Q: The target is a bacterial S23 ribosomal protein.

Target sequence: METARQGGAKVRGNAASGSKNARLLPPHGGYKNLLSYQKAEVVYDATVRFCEDFFQKRDRTVDQMVQAARSGKQNTVEGSMASGTSREMELKLTNVARASLEELLTDYRDFLRSRGAVEWEKNSKEALYVRRLAAGKIAPPGGRGTTGTEGTKGRVVTYEDFRCFEDRPAEVRANIVISLIKQTNYLLDQQIRKLEEIFLQEGGLRERMTRARLAARDNPSPLTTSRHGGRP

Starting minibinder: MSEEREKLNKKIERFNELMKKLLSGKITPEEFKELKEVLKELVAILNPGGKSEFVKFIEKIFKKYEELQKKKKQ

In silico complex, binder last:
Amino acid sequence: METARQGGAKVRGNAASGSKNARLLPPHGGYKNLLSYQKAEVVYDATVRFCEDFFQKRDRTVDQMVQAARSGKQNTVEGSMASGTSREMELKLTNVARASLEELLTDYRDFLRSRGAVEWEKNSKEALYVRRLAAGKIAPPGGRGTTGTEGTKGRVVTYEDFRCFEDRPAEVRANIVISLIKQTNYLLDQQIRKLEEIFLQEGGLRERMTRARLAARDNPSPLTTSRHGGRP
Amino acid sequence: MSEEREKLNKKIERFNELMKKLLSGKITPEEFKELKEVLKELVAILNPGGKSEFVKFIEKIFKKYEELQKKKKQ
Repeated sequence: METARQGGAKVRGNAASGSKNARLLPPHGGYKNLLSYQKAEVVYDATVRFCEDFFQKRDRTVDQMVQAARSGKQNTVEGSMASGTSREMELKLTNVARASLEELLTDYRDFLRSRGAVEWEKNSKEALYVRRLAAGKIAPPGGRGTTGTEGTKGRVVTYEDFRCFEDRPAEVRANIVISLIKQTNYLLDQQIRKLEEIFLQEGGLRERMTRARLAARDNPSPLTTSRHGGRP
Repeated sequence: MSEEREKLNKKIERFNELMKKLLSGKITPEEFKELKEVLKELVAILNPGGKSEFVKFIEKIFKKYEELQKKKKQ
């Protein structure tokens, strides 16, 4: 496409002047995929620590939460590794990550409910603070954080930037992780939407060719057409 | 960006680049050797305890490619 050849600069300029829809497809989101993995990694580390601090070791909830967080982290990065191989696999793995993090989100919400605590509002001061901290835009209290950072210089955020909150009540710590999960889910949802658009275009062609091959072989009836999925 | 995370991102980008070459038939023997090493490194970082279904899928692709290369030499 000629517009793509002119190098996104013209598209970027267009976006700056109020182009609500000038962006057809951004460059493949390598930076955003890296960012979602970064956040999923912090979520995993925070969840391991949260479970160590507030659950008995043999509590089955610990295994459930840690596994959901691990699955979220692992499938996010494996989705990125699939992008050069199969869009179907990339979408599948990214969806598993998203679903795993949704399960984890529910676990934290259940924890809050069991304690009569409330989840922070999306745009509360607390939620906004966590978003800025997770984005590397502010330094953690006391200046501690990821490896010698001078605060907000775009350093990669890790769980180290959240260790300063380990002395806070369980309800605050749960809400911090909920905020991180929501940020991760937002990024994954953007990734999934883009992948679905691409996959449907490519997958629709594949499905039509598969159906044609099967029709030539079996001459199927309408009942046979619903065959494989006769299941709900 | 931390040095560890930047290295991981570069390995993932290189893996994807090499996989595209493999699947389009444009990979060299040297690049295929590199591809196998990059996968090994990524697995060691991401899943030291076992192989995911994704990794098993990739390894099947590598095995098929190696079989096809042996047929070309014969």

A: Every structure and outcome here reflects a computed prediction of the interface rather than a laboratory measurement.

Q: Binder Lys10, in helix 1, has no steady target contact. What does Lys10Glu do?

A: Predicted affinity increases, and this variant becomes the parent sequence. The binder shifts, but Glu10 has no steady partner either, so the contacts don't explain the gain.

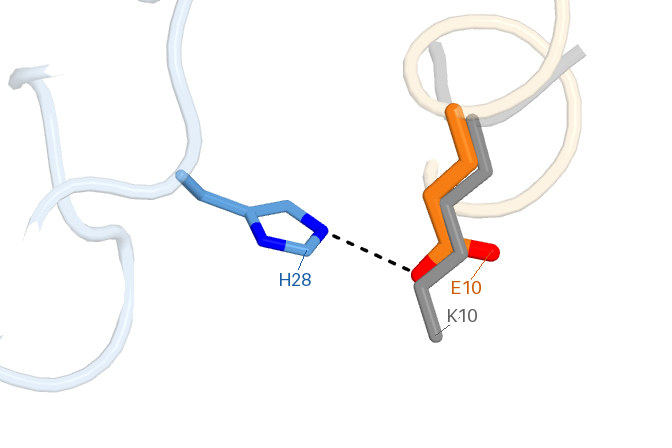
Lys10Glu, with the old side chain gray, the new one orange and target His28 blue. Here and below, any dashes link polar atoms that lie close in one sampled model; only those that persist from model to model count as bonds in the text.

Q: Binder Leu46, in helix 2, rests against target Val77. How does Leu46Gln fare?

A: It is predicted to be very harmful, leaving the binder without a reliable placement. A polar amide probably suits this hydrophobic contact poorly.

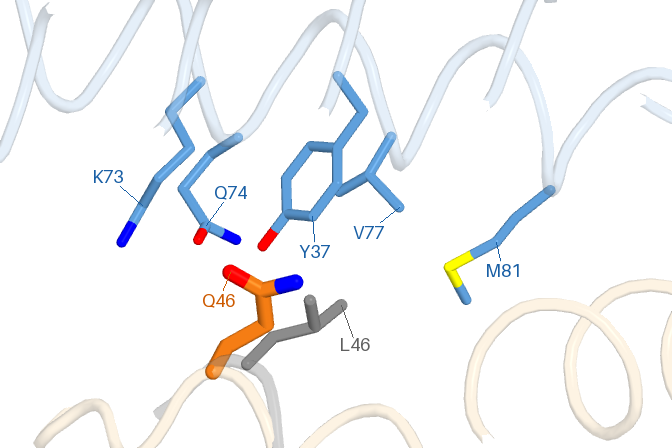
Leu46Gln overlaid on the parent's pose, with target Tyr37, Lys73, Gln74, Val77 and Met81.

Q: What about Asn16Arg + Leu39Phe? Binder Asn16 touches target Met81, Ser83 and Gly84, hydrogen-bonding to Ser83 and the Ser80 and Gly84 backbones. Binder Leu39 grazes target Met81.

A: The pair is predicted to be beneficial and is carried forward. Both new side chains lie against target Met81. The binder shifts: its Ile12 meets target Leu34, its Phe57 meets target Ser86, and its Glu53 forms a salt bridge with target Lys92, while some contacts with target Tyr37, Ser80 and Gly84 disappear. Fuller burial of the methionine may help, but neither edit can be credited alone.

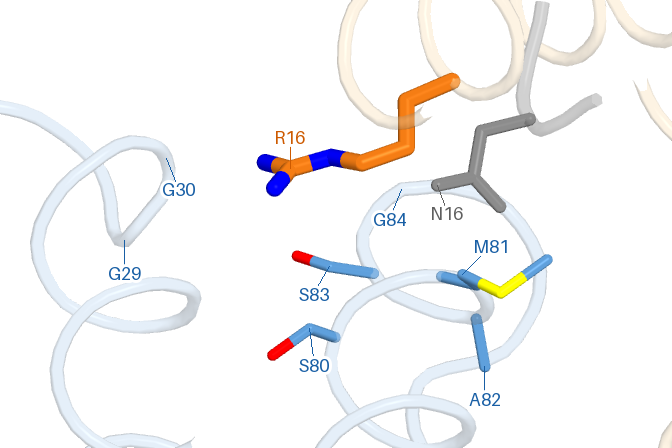
Asn16Arg, with target Gly29, Gly30 and Ser80 through Gly84.

Q: Binder Ile45, in helix 2, makes no lasting target contact. What happens with Ile45Thr?

A: Predicted affinity decreases sharply, and no convincing binding arrangement emerges. Target contacts don't explain this; isoleucine may support the binder's own fold.

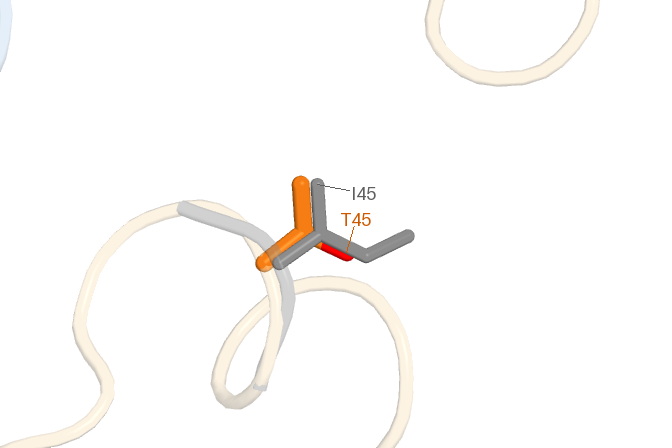
Ile45Thr overlaid on the parent's pose, with no target residue close enough to draw.

Q: And Ser24Tyr + Glu53Asp? Binder Ser24 has no steady target partner, while Glu53, in helix 3, pairs with target Lys92.

A: This is a far poorer predicted binder, with no dependable placement. The shorter aspartate might miss the lysine, though the bulky tyrosine could equally be responsible.

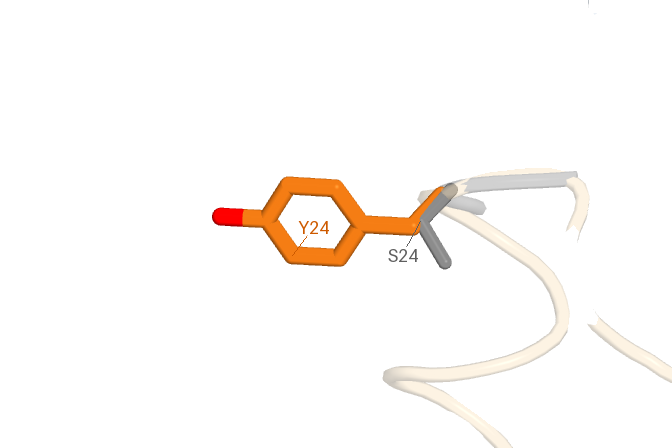
Ser24Tyr overlaid on the parent's pose, with no target residue nearby.

Q: Binder Met19, in helix 1, leans on target Thr85. What follows from Met19Phe?

A: The edit is predicted to be strongly deleterious. The binder docks differently, with Phe19 against target Leu34 and Tyr37. A rigid ring may not fit beside the target loop as flexible methionine does.

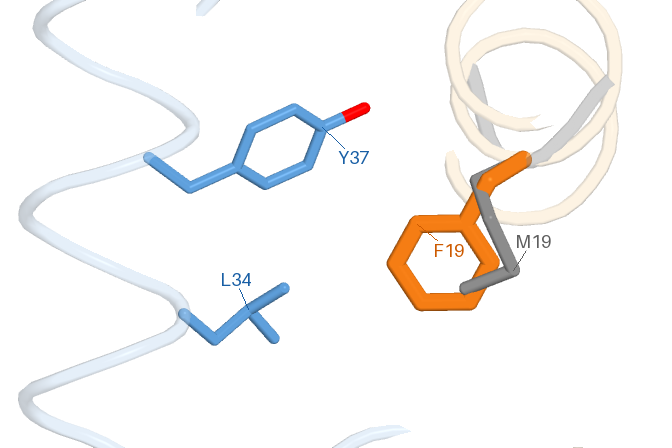
Met19Phe with target Leu34 and Tyr37, the parent overlaid on the new pose.

Q: How about Ser24Leu alone, at that helix 1 position lacking steady target contact?

A: Predicted affinity decreases greatly. Leu24 reaches target Val156 in a different pose. An added hydrophobic side chain here may encourage a competing arrangement.

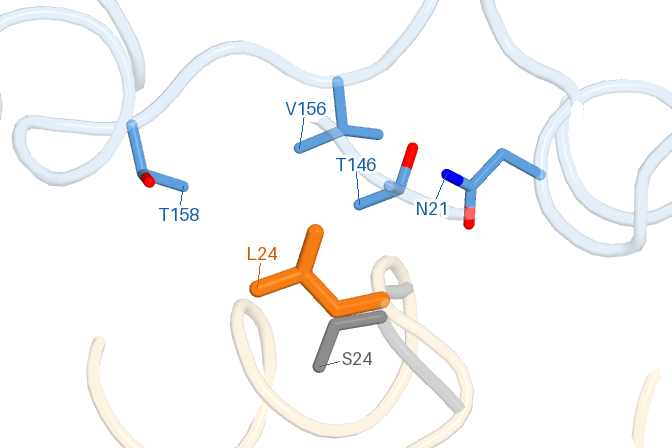
Ser24Leu with target Asn21, Thr146, Val156 and Thr158, the parent overlaid on the new pose.

Q: Binder Glu6, in helix 1, just brushes target Val156. What does Glu6Arg bring?

A: It gives a much poorer predicted binder. The pose changes, and Arg6 finds no steady partner. So light a contact hardly explains the loss, though reversing the charge may matter.

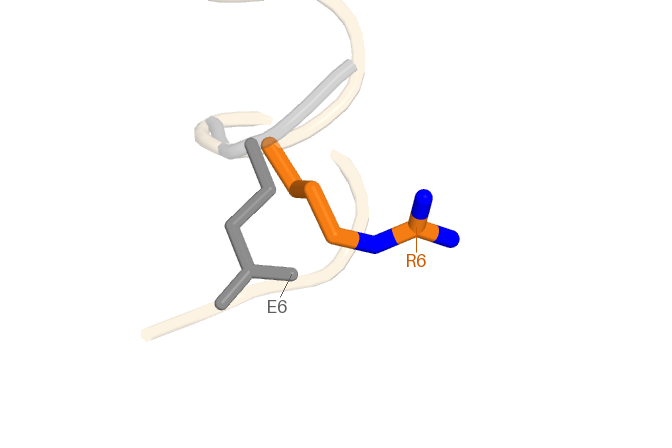
Glu6Arg, the parent overlaid on the new pose, with no target residue nearby.

Q: Binder Asn47 sits in a loop against target Gln74. How does Asn47Gln compare?

A: It is predicted to be highly harmful. Gln47 hydrogen-bonds to target Glu78, but the binder shifts and its Ile12 leaves target Leu34. The longer side chain may gain its bond at the expense of hydrophobic packing.

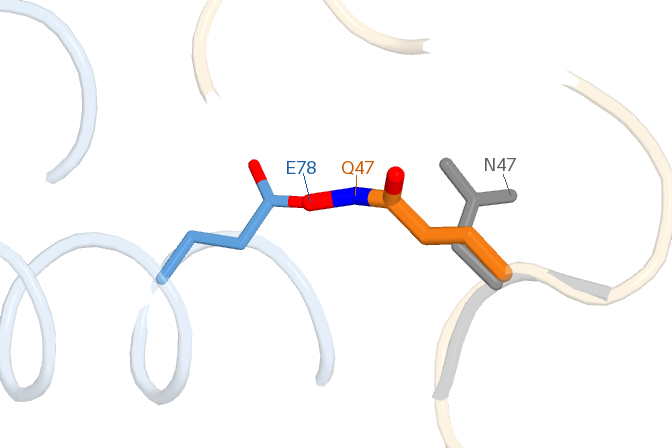
Asn47Gln with target Glu78, the parent overlaid on the new pose.

Q: What of Leu46Gln + Phe54Arg? Binder Leu46 touches target Val77, and Phe54, in helix 3, nestles among target Glu78, Met81, Ala82 and Leu93.

A: Predicted affinity decreases steeply, and the binder's position becomes uncertain. Burying a charge in this largely nonpolar pocket is probably costly, but Leu46Gln is already damaging alone, so arginine's share is unknown.

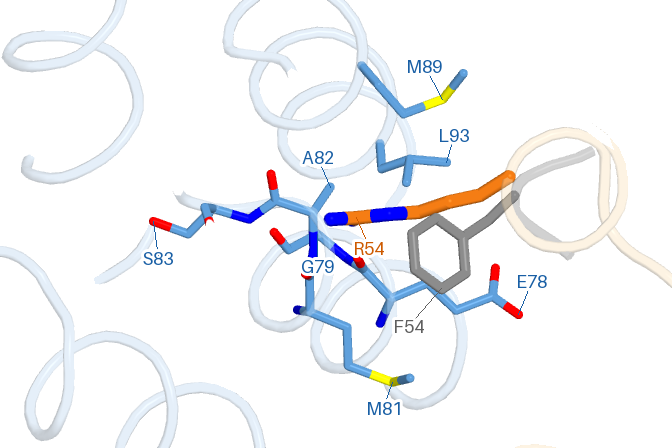
Phe54Arg overlaid on the parent's pose, with target residues including Glu78, Met81, Ala82 and Leu93.

Q: And Leu46Phe + Glu53His, replacing the binder's partners for target Val77 and Lys92?

A: Together they are predicted to be severely deleterious. In a different pose, Phe46 only skims target Met81, and His53 has no steady contact. Crowding by the ring, loss of the salt bridge, or both could be responsible.

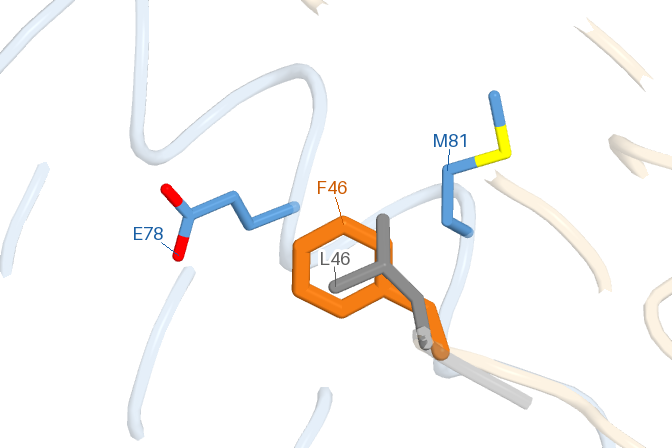
Leu46Phe with target Glu78 and Met81, the parent overlaid on the new pose.

Q: Binder Arg16 lies along target Met81. What is the effect of Arg16Gly?

A: Predicted affinity decreases markedly. Gly16 makes no lasting target contact. Removing the side chain probably uncovers part of the methionine, and glycine may also loosen helix 1.

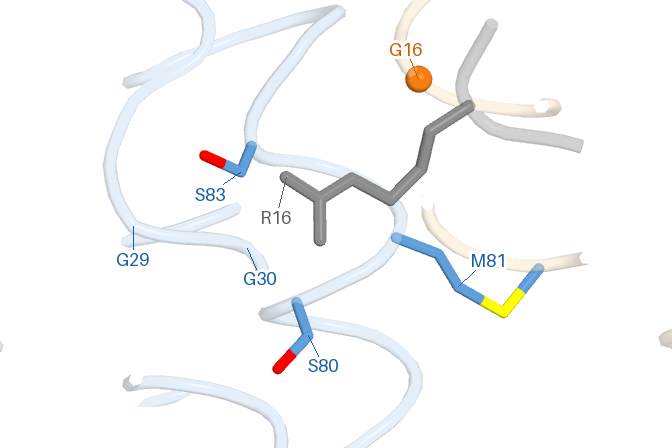
Arg16Gly, with target Gly29, Gly30, Ser80, Met81 and Ser83.

Q: Binder Asn9, in helix 1, touches target Leu34. How does Asn9Phe fare?

A: It is predicted to be helpful and joins the parent sequence. Phe9 contacts target Leu34, Tyr37, Gln38 and Val156, while binder Glu13 now reaches target Gly30. The ring likely fills a mostly hydrophobic patch that asparagine leaves open.

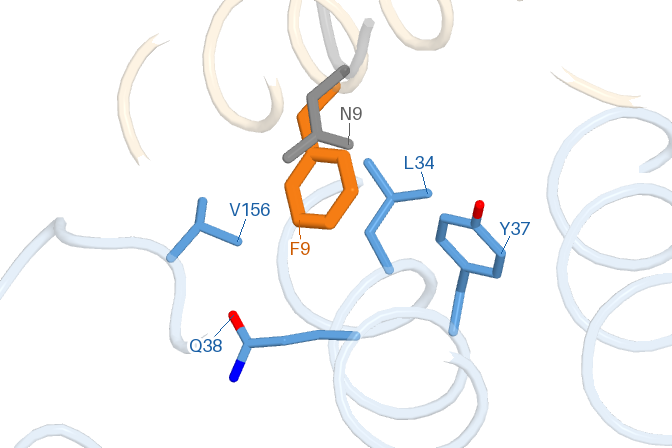
Asn9Phe, with target Leu34, Tyr37, Gln38 and Val156.

Q: Neighbouring binder Leu8 lightly touches target Tyr37. What about Leu8Phe?

A: This variant is a poorer predicted binder. Phe8 settles against target Tyr37 and binder Arg16 gains target Ser83, but the pose shifts. Binder Met1 leaves target Thr158 and Glu160, and binder Ser2 loses its hydrogen bond to the target's Val156 backbone. Accommodating the ring may pull the binder's N-terminus away.

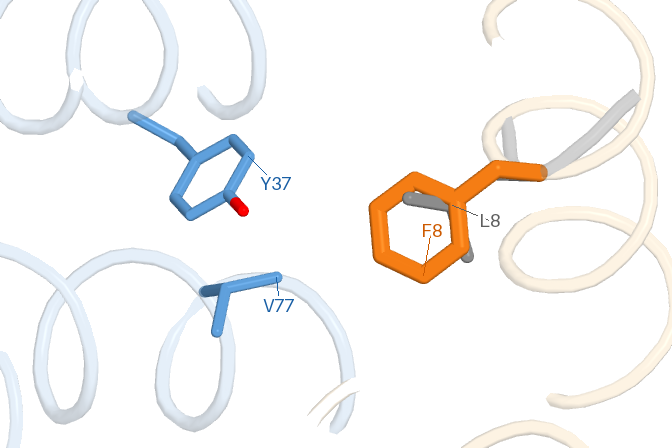
Leu8Phe with target Tyr37 and Val77, the parent overlaid on the new pose.

Q: Binder Phe9 sits among target Leu34, Tyr37, Gln38 and Val156. What does Phe9Arg do?

A: It is predicted to be very harmful. Arg9 keeps only target Leu34. Binder Leu8 gains target Tyr37, but binder Ser2 and Glu6 lose target Val156, and binder Arg5 stops packing against target Glu41. The patch seems to favor an aromatic face over polar or charged groups.

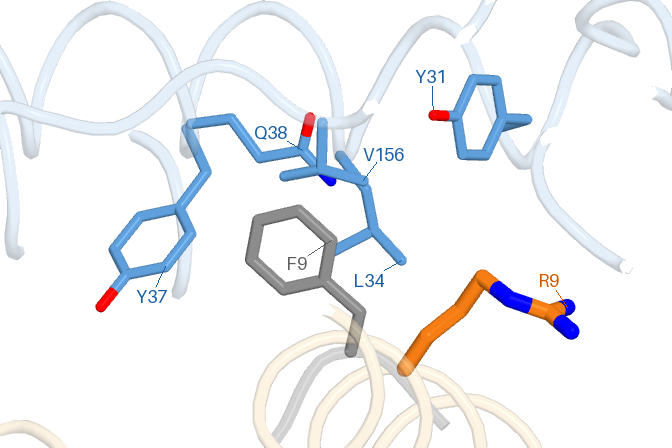
Phe9Arg, with target Tyr31, Leu34, Tyr37, Gln38 and Val156.

Q: And Glu13Asn + Glu53Ser? Binder Glu13 touches target Gly30 and Leu34, and binder Glu53 pairs with target Lys92.

A: Predicted affinity decreases sharply. Asn13 hydrogen-bonds to target Lys73 in a shifted pose, Ser53 has no steady partner, and the binder's N-terminal end loses contacts with target Glu41, Val156 and Thr158. The missing salt bridge or a displaced helix 1 may be the cause, but the edits cannot be separated.

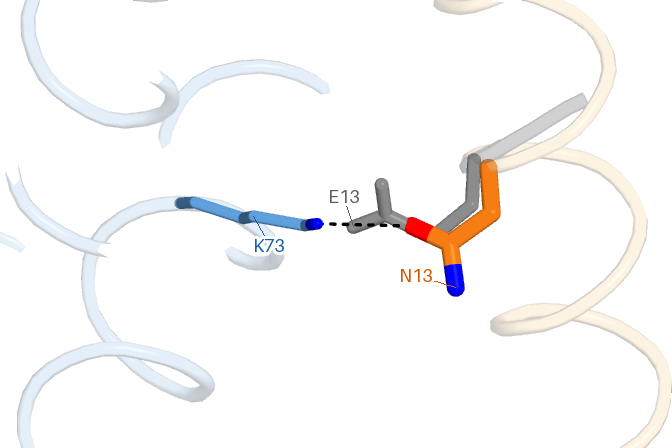
Glu13Asn with target Lys73, the parent overlaid on the new pose.

Q: Which design comes out best overall?

A: The one carrying Asn9Phe + Lys10Glu + Asn16Arg + Leu39Phe. It is a far better predicted binder than the start, with a confidently modelled interface.

Its sequence: MSEEREKLFEKIERFRELMKKLLSGKITPEEFKELKEVFKELVAILNPGGKSEFVKFIEKIFKKYEELQKKKKQ

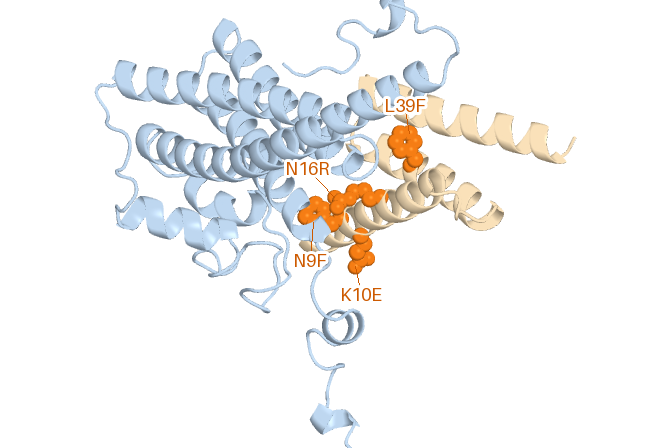
The final complex, with the target pale blue, the binder pale orange and the edited side chains as orange spheres.

Q: What does this target want from a binder?

A: The predictions favor enclosing target Met81 with the binder's hydrophobic Ile12, Phe15, Phe39, Leu42 and Phe54, plus the long side chain of Arg16, which also hydrogen-bonds to the target's Ser80 backbone. They favor an aromatic ring at binder position 9 against target Leu34 and Tyr37, leucine at 46 against target Val77, and flexible methionine at 19 against target Thr85.

Around this packing, the best model has salt bridges from binder Arg5 to target Glu41 and from binder Glu53 to target Lys92. Every variant replacing Glu53 fares much worse, though each carries another edit too.

The predictions argue against glutamine at binder position 46 or 47, arginine at 6 or 9, glycine at 16 and phenylalanine at 8 or 19. Even positions 24 and 45, without steady target contacts, do better left as serine and isoleucine. An added contact appears worthwhile only when it outweighs what the rest of the interface gives up.